Mutational analysis of a minibinder against 3-hydroxyacyl-[acyl-carrier-protein] dehydratase

The target is 3-hydroxyacyl-[acyl-carrier-protein] dehydratase from Bacillales.

Target sequence: MESIEIEKGLPHRHPFIMVDRILEVEYMKRSKGYKNVSINEQWAVGHFPDEPLYPGVLMIETMAQVGGFIFYKAGIPPASKFYLGAVKNIKFIHPVKPGDTFMVETELIESLHIYHQIKCTATVGDKLVATGVLTLVNPNQL

Starting binder sequence: NAFEELLDAVMRLFDAIRDPRVTYREKERLAQAIVDIAERYGPPEIARSFRRIAERYRRKAAQ

A model of the two together, with the target as the first chain:
């Protein structure tokens, strides 16, 4: 299966793209994608110099960007921006290191107008490394 | 601020939707609270959308 080009599903651009590939999308239901975590990324210099670990806040951003693809339809431009309105029940279960593939699955829980609640699950190999619930807000409706 | 008030009210409705013990009448009240905030501070599109949501819960409560 061919992956979806990131620029077709999200308004984000380099250097703030935290997803390498989207593998699966079911419109208004779920999405699956991943990010390869690399030692030469900017955060690795400072987080932490003696032991680079993928920051939890960037794990959240990756999960939100994968979740944005829930709203992807081929041939339809993505929303011009999404806000991360809320983070709920976030757990960072195991560290994620350079060399890991951070695999994310997201599922739409509920939509209320411009407010969308998604469940996020992230793995490295077979190991669960993070979970949480995010609220995405599409302010273009304002 | 208005963005915070709206988000808080929407999050309460999200929680209510997932709780099977919350009645349709209470879900209607929560949706109407969002309408009231939006009519004071927010864009009219938000008020219209949540008014339709509140009316759906009102109908379900009457069944």
């Amino acid at each position: 299966m061919e992956s979806i080009e990131i620029e077709k599903g999200l308004p984000h651009r380099h250097p703030f793209i935290m997803v390498d590939r989207i593998l699966e999308v079911e419109y208004m239901k779920r999405s699956k994608g991943y990010k390869n975590v690399s030692i030469n990324e900017q955060w690795a210099v400072g987080h932490f110099p003696d032991e680079p670990l993928y920051p939890g806040v960037l794990m959240i951003e990756t999960m939100a960007q994968v979740g944005g693809f829930i709203f992807y339809k081929a041939g339809i431009p993505p929303a011009s921006k999404f806000y991360l309105g809320a983070v709920k029940n976030i757990k960072f279960i195991h560290p994620v290191k350079p060399g890991d593939t951070f695999m994310v699955e997201t599922e739409l829980i509920e939509s209320l107008h411009i407010y969308h609640q998604i469940k996020c699950t992230a793995t490295v190999g077979d190991k669960l490394v993070a979970t949480g619930v995010l609220t995405l807000v599409n302010p273009n409706q304002l | 601020n208005a963005f915070e008030e709206l988000l808080d009210a929407v999050m309460r409705l999200f929680d209510a939707i997932r709780d099977p013990r919350v009645t349709y009448r209470e879900k209607e009240r929560l949706a109407q609270a969002i309408v009231d905030i939006a009519e004071r501070y927010g864009p009219p599109e938000i008020a219209r959308s949540f008014r339709r949501i509140a009316e759906r819960y009102r109908r379900k409560a009457a069944q």

All structures and outcomes described here are computed predictions, and none is an experimental measurement.

Round 1. The binder double mutation F14→K + I53→W, in helices 1 and 3 respectively, ranks far worse than the starting sequence, which remains the working design. F14 originally lies against target E110, L112, Y115, H116 and Q117, whereas I53 only grazes target L112. The variant cannot be placed reliably on the target. Loss of the phenyl ring is the likelier cause, although this round does not separate the mutations.

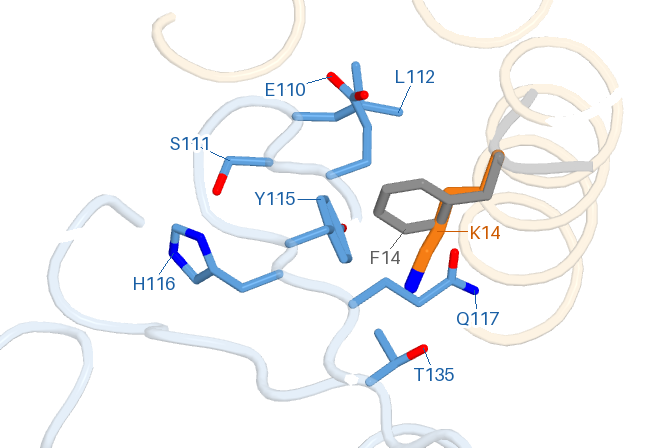
F14→K, overlaid on the earlier pose near target E110, L112, Y115, H116 and Q117, with the old side chain gray, the new one orange and target residues blue. The close-ups each come from a single predicted structure, whose polar contacts are dashed; the text goes by what most predictions agree on, which may be fewer bonds.

Round 2. L6→Y, in helix 1, scores below the working design. Either side chain only brushes target Y115, but in the variant binder L7 loses Y115 and binder I46 loses target L142. The larger ring may disturb the fit without adding packing of its own.

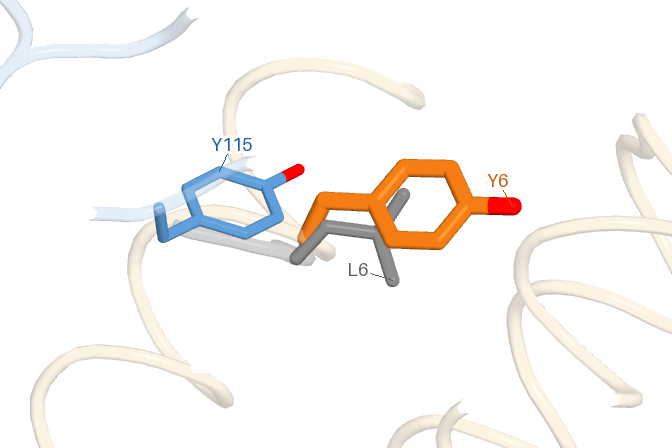
L6→Y beside target Y115.

Round 3. With L7→S in helix 1, the design is predicted to bind worse. Leucine rests on target G85 and Y115, while serine makes no lasting contact, and binder M11 also loses target A86. A small polar group probably cannot cover the strand surface that glycine leaves exposed.

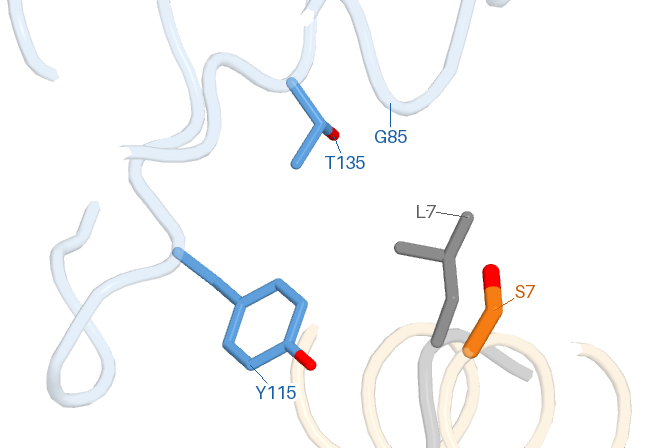
L7→S with target G85, Y115 and T135.

Round 4. F14→Y ranks far worse. The packing against target E110, L112 and Y115 through Q117 gives way to a complex with no dependable arrangement. Tyrosine adds only a hydroxyl, which suggests that the site lacks either room or a hydrogen-bonding partner at the tip of the ring.

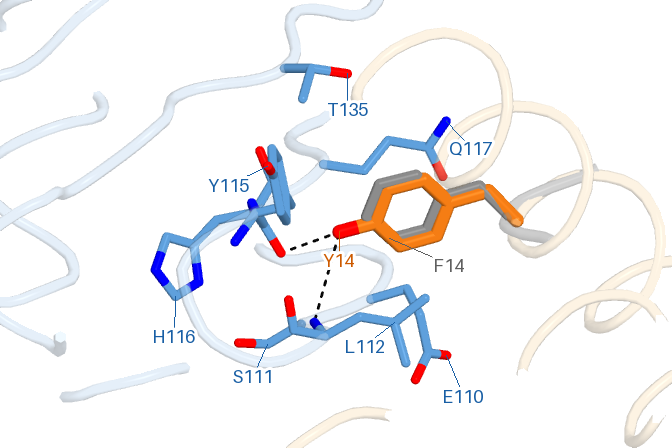
F14→Y among target E110, L112, Y115, H116 and Q117.

Round 5. The helix 1 mutation D15→L scores below the working design. Aspartate forms a salt bridge with target K88, and leucine finds no stable partner in its place. Charge pairing appears more useful here than added hydrophobic surface.

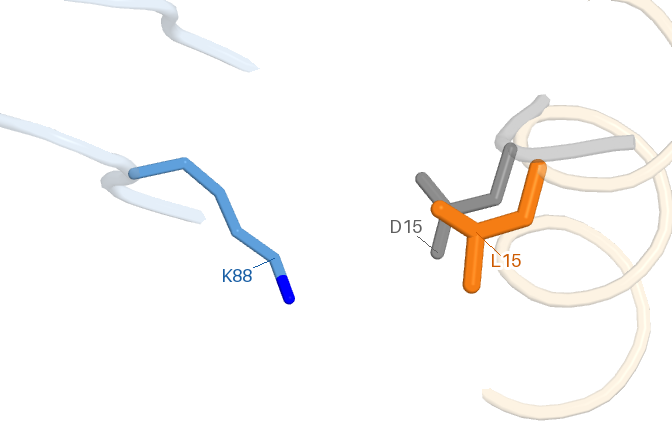
D15→L with target K88.

Round 6. V10→F, also in helix 1, is predicted to bind far worse. Valine sits against target Y115, but the phenylalanine variant has no well-defined binding position. The space may suit a compact side chain and be too tight for a ring.

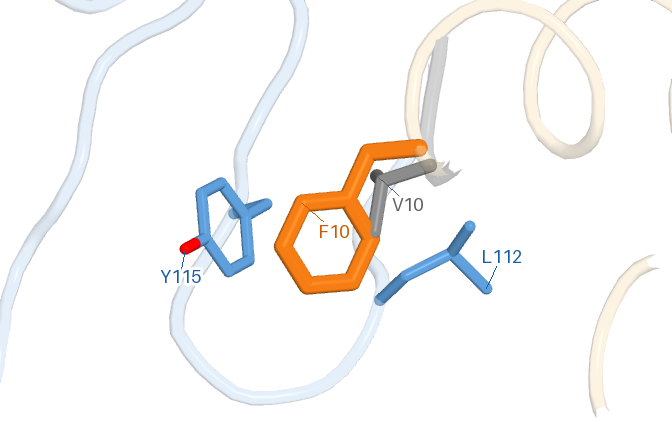
V10→F near target L112 and Y115.

Round 7. I46→Q, in helix 3, ranks about level with the working design and is not kept. Isoleucine contacts target H113 and L142; glutamine contacts H113, I114 and Y115 and forms a hydrogen bond to Y115. These gains may be offset by the separation of target L142 from both this position and binder P43.

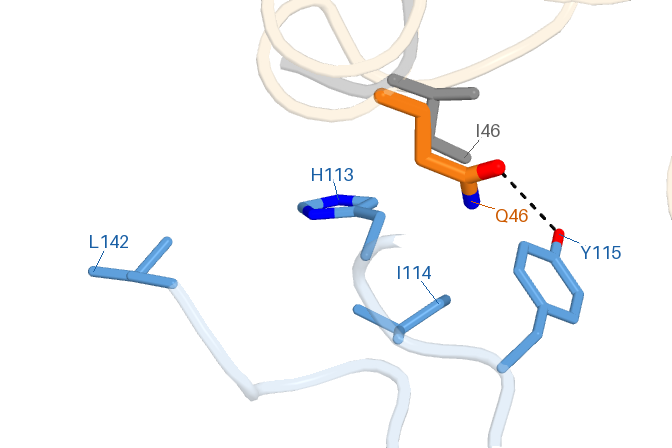
I46→Q with target H113, I114, Y115 and L142.

Round 8. L6→F + S49→D scores far below the working design. Position 6 still only skims target Y115, and in helix 3 aspartate retains serine's packing and hydrogen bond with target H113. Binder P43 and I46 both lose target L142. The local contacts do not explain so large a drop, and neither mutation can be singled out.

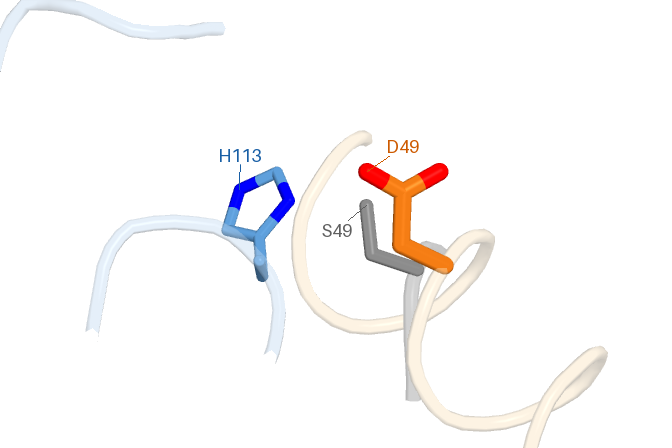
S49→D beside target H113.

Round 9. I17→V, in helix 1, ranks worse. Isoleucine spans target E110 and L112, whereas valine, shorter by one carbon, reaches only E110. The missing hydrophobic contact with L112 plausibly accounts for the decline.

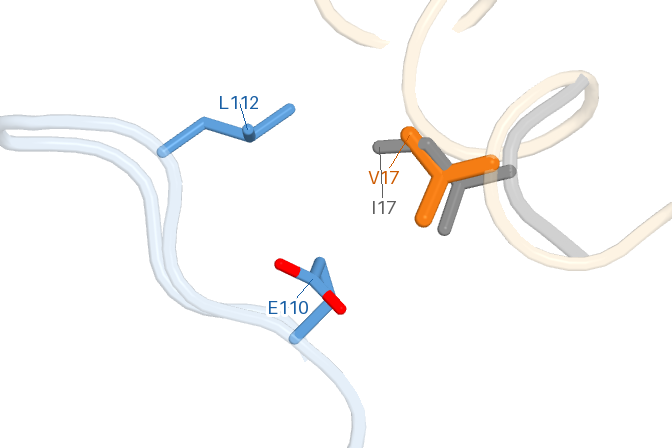
I17→V with target E110 and L112.

Round 10. On its own, F14→K is predicted to bind far worse. As in round 1, no reliable complex emerges, so the mutation at position 53 is not needed for that result. A flexible, charged lysine is probably a poor substitute for a flat nonpolar ring against target L112, Y115 and their neighbors.

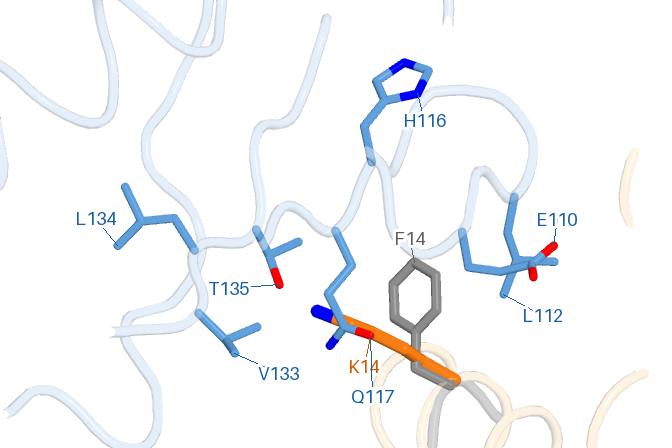
F14→K, overlaid on the earlier pose, with target E110, L112, H116, Q117 and T135.

Round 11. P43→Y, in the loop before helix 3, ranks better and enters the working design. Like proline, tyrosine lies against target L142. Binder F3 now meets L142 as well, while binder I46 releases it. The broader side chain may seat this terminal leucine more favorably, although a change in loop flexibility could also contribute.

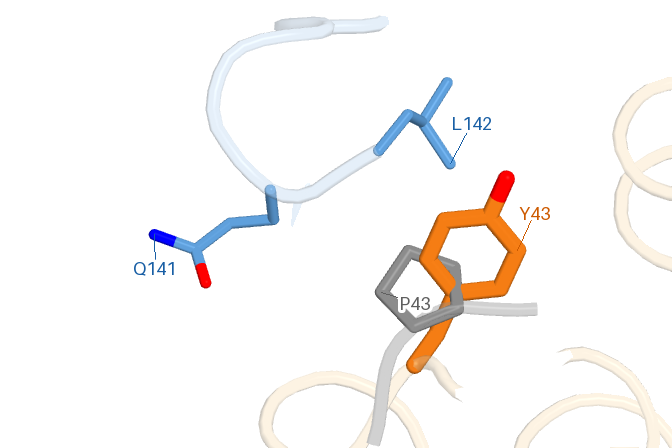
P43→Y near target Q141 and L142.

Round 12. I46→F scores below the new working design. The ring adds target I114 and Y115 to the existing contact with H113, but binder F3 and Y43 both lose target L142. A rigid, bulky group seems to gain local packing at the expense of the surrounding fit.

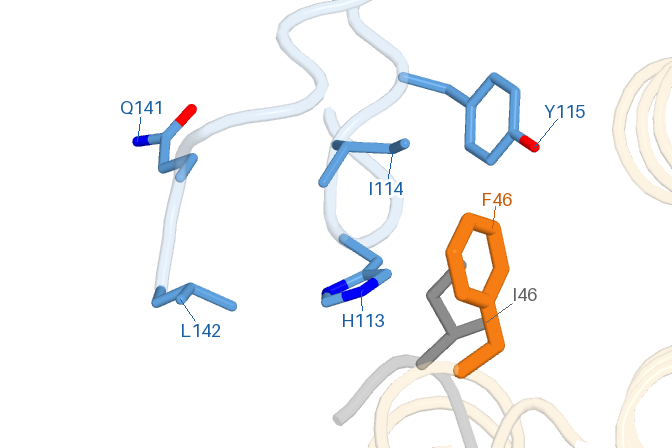
I46→F with target H113, I114, Y115, Q141 and L142.

Round 13. E45→R, in helix 3, leaves the ranking essentially unchanged and is not retained. Glutamate leans on target Q141, while arginine makes only glancing contact with target H113 and N140 through L142. Tolerance of a charge reversal suggests a peripheral position.

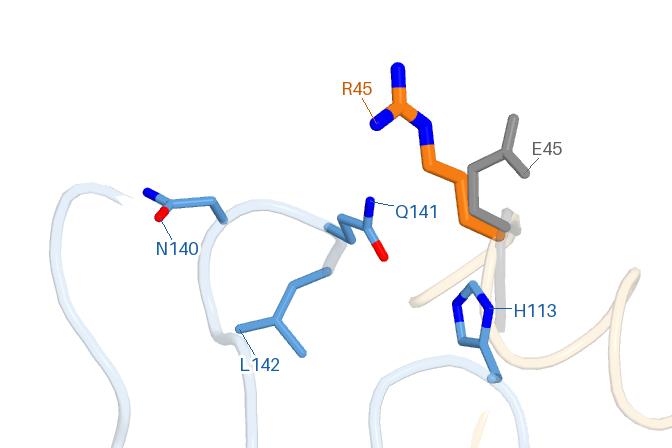
E45→R near target H113, N140, Q141 and L142.

Round 14. With E4→R in helix 1, the design is predicted to bind about equally well, and E4 stays. Neither side chain engages the target consistently, which fits the lack of effect.

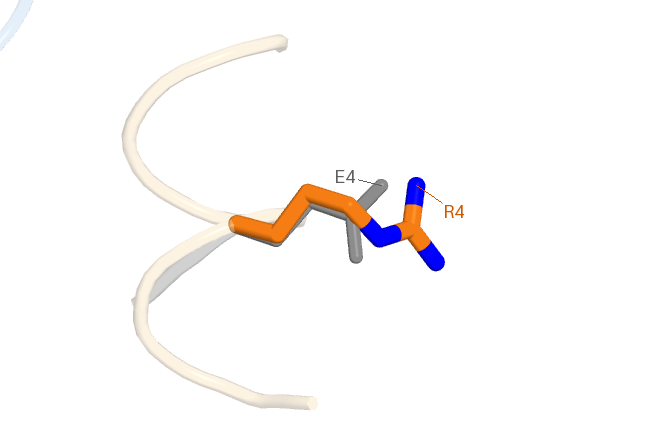
E4→R, with no target residue near enough to be drawn.

Round 15. I46→V scores on a par with the working design and is not adopted. Valine preserves the contact with target H113 and also reaches L142. Unlike position 17, this site appears to accept the shorter branched side chain without cost.

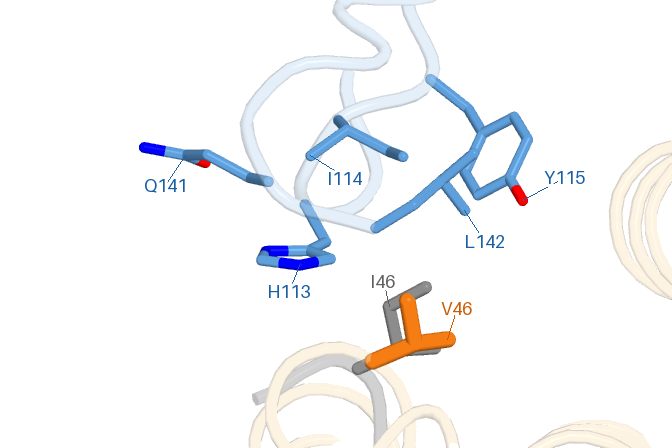
I46→V with target H113, I114, Y115, Q141 and L142.

Round 16. The pair L7→I + E45→F ranks worse. Isoleucine still covers target G85 and Y115, but F45 only grazes target H113 and Q141, giving up glutamate's closer contact with Q141. Binder F3 loses target Y83, and binder M11 loses target T135. Altered branching at position 7 might shift helix 1, though either mutation could be responsible.

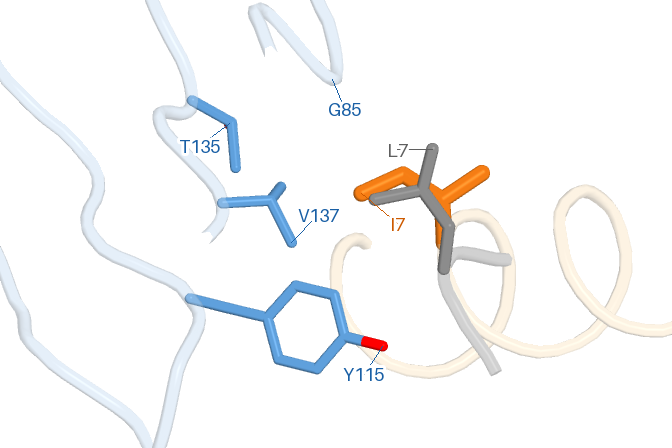
L7→I with target G85, Y115, T135 and V137.

Round 17. I46→Q + S49→Y is predicted to bind better, and both mutations are carried forward. Q46 keeps target H113 and adds packing and a hydrogen bond with Y115. Where serine engages only target H113, Y49 covers L112 and H113 and hydrogen-bonds to the H113 backbone. Binder F3 gains target V137, and binder R18 forms a salt bridge with target E110. The neutral result for I46→Q in round 7 points toward the tyrosine, but that comparison lacks Y43, so a joint effect remains possible.

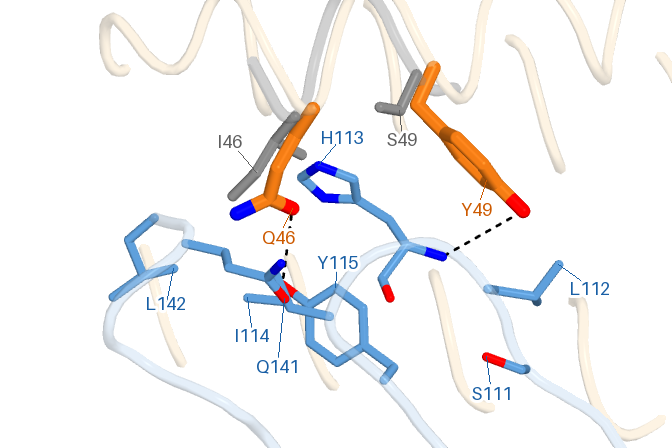
I46→Q + S49→Y along target S111 through Y115.

Round 18. Y49→L scores far below the working design, which keeps its tyrosine. Leucine still touches target H113 but loses both the backbone hydrogen bond and the packing with L112. The salt bridge from binder R18 to target E110 also disappears. Hydrophobicity alone seems insufficient here; the ring's reach and the hydrogen bond may both matter.

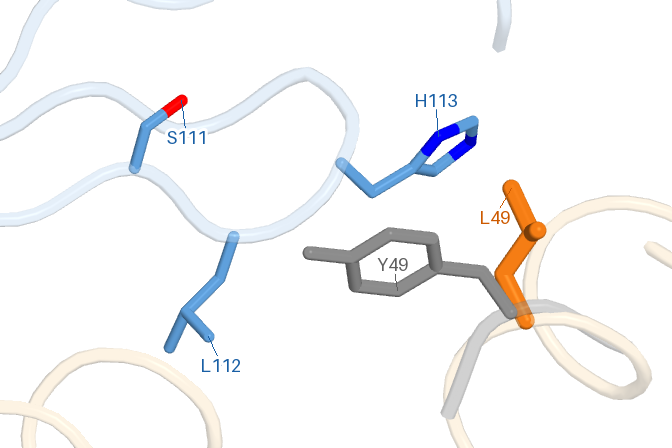
Y49→L with target S111, L112 and H113.

Round 19. Q46→M ranks better and is retained. Methionine gives up the hydrogen bond to target Y115 but lies along I114 as well as H113 and Y115. Binder Y49 gains a hydrogen bond to the backbone of target S111, while binder F3 and F50 lose target V137 and Y115, respectively. Phenylalanine reaches the same residues in round 12 yet ranks worse, so methionine's flexibility may be the advantage, although position 49 also differs between those designs.

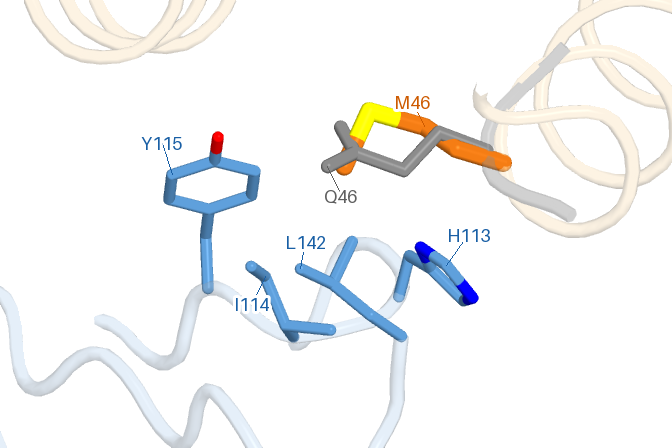
Q46→M with target H113, I114, Y115 and L142.

The best design overall carries P43→Y + I46→M + S49→Y and ranks far better than the start, with a confidently predicted interface.

Final binder sequence: NAFEELLDAVMRLFDAIRDPRVTYREKERLAQAIVDIAERYGYPEMARYFRRIAERYRRKAAQ

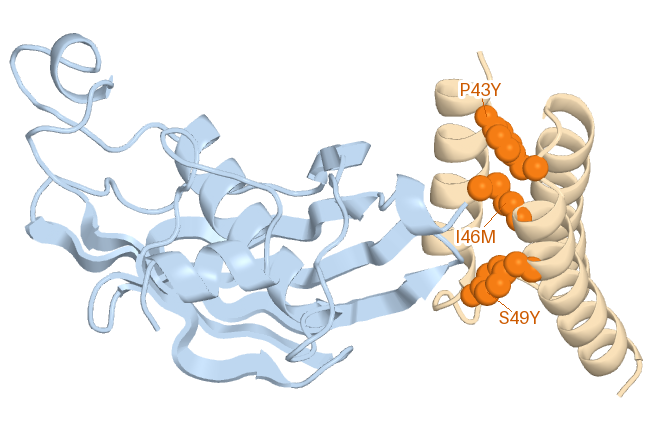
The whole final complex, with the target pale blue, the binder pale orange and the side chains that differ from the start as orange spheres.

The predictions favor a binder whose helix 1 presents a closely fitted nonpolar face to the target's strands. Phenylalanine at 14 lies at its center, against target E110, L112 and Y115 through Q117. Around it, the preferred residues are leucine at 7 over target G85, a compact valine at 10 against target Y115, and an isoleucine at 17 long enough to reach target L112. Aspartate at 15 supplies a charge complementary to target K88. Binder F3, M11, L13, R18 and F50 also make contacts, but their alternatives are untested.

Against the target's loops, predicted binding benefits from tyrosine at 43 beside target L142, a flexible nonpolar methionine at 46 along target H113 through Y115, and tyrosine at 49, which combines packing with hydrogen bonds to the target backbone at S111 and H113. The predictions disfavor a charge or hydroxyl at 14, aromatic bulk at 6, 10 or 46, shorter side chains at 7 or 17, and leucine at 15 or 49. Reversing the charge at 4 or 45 makes little difference.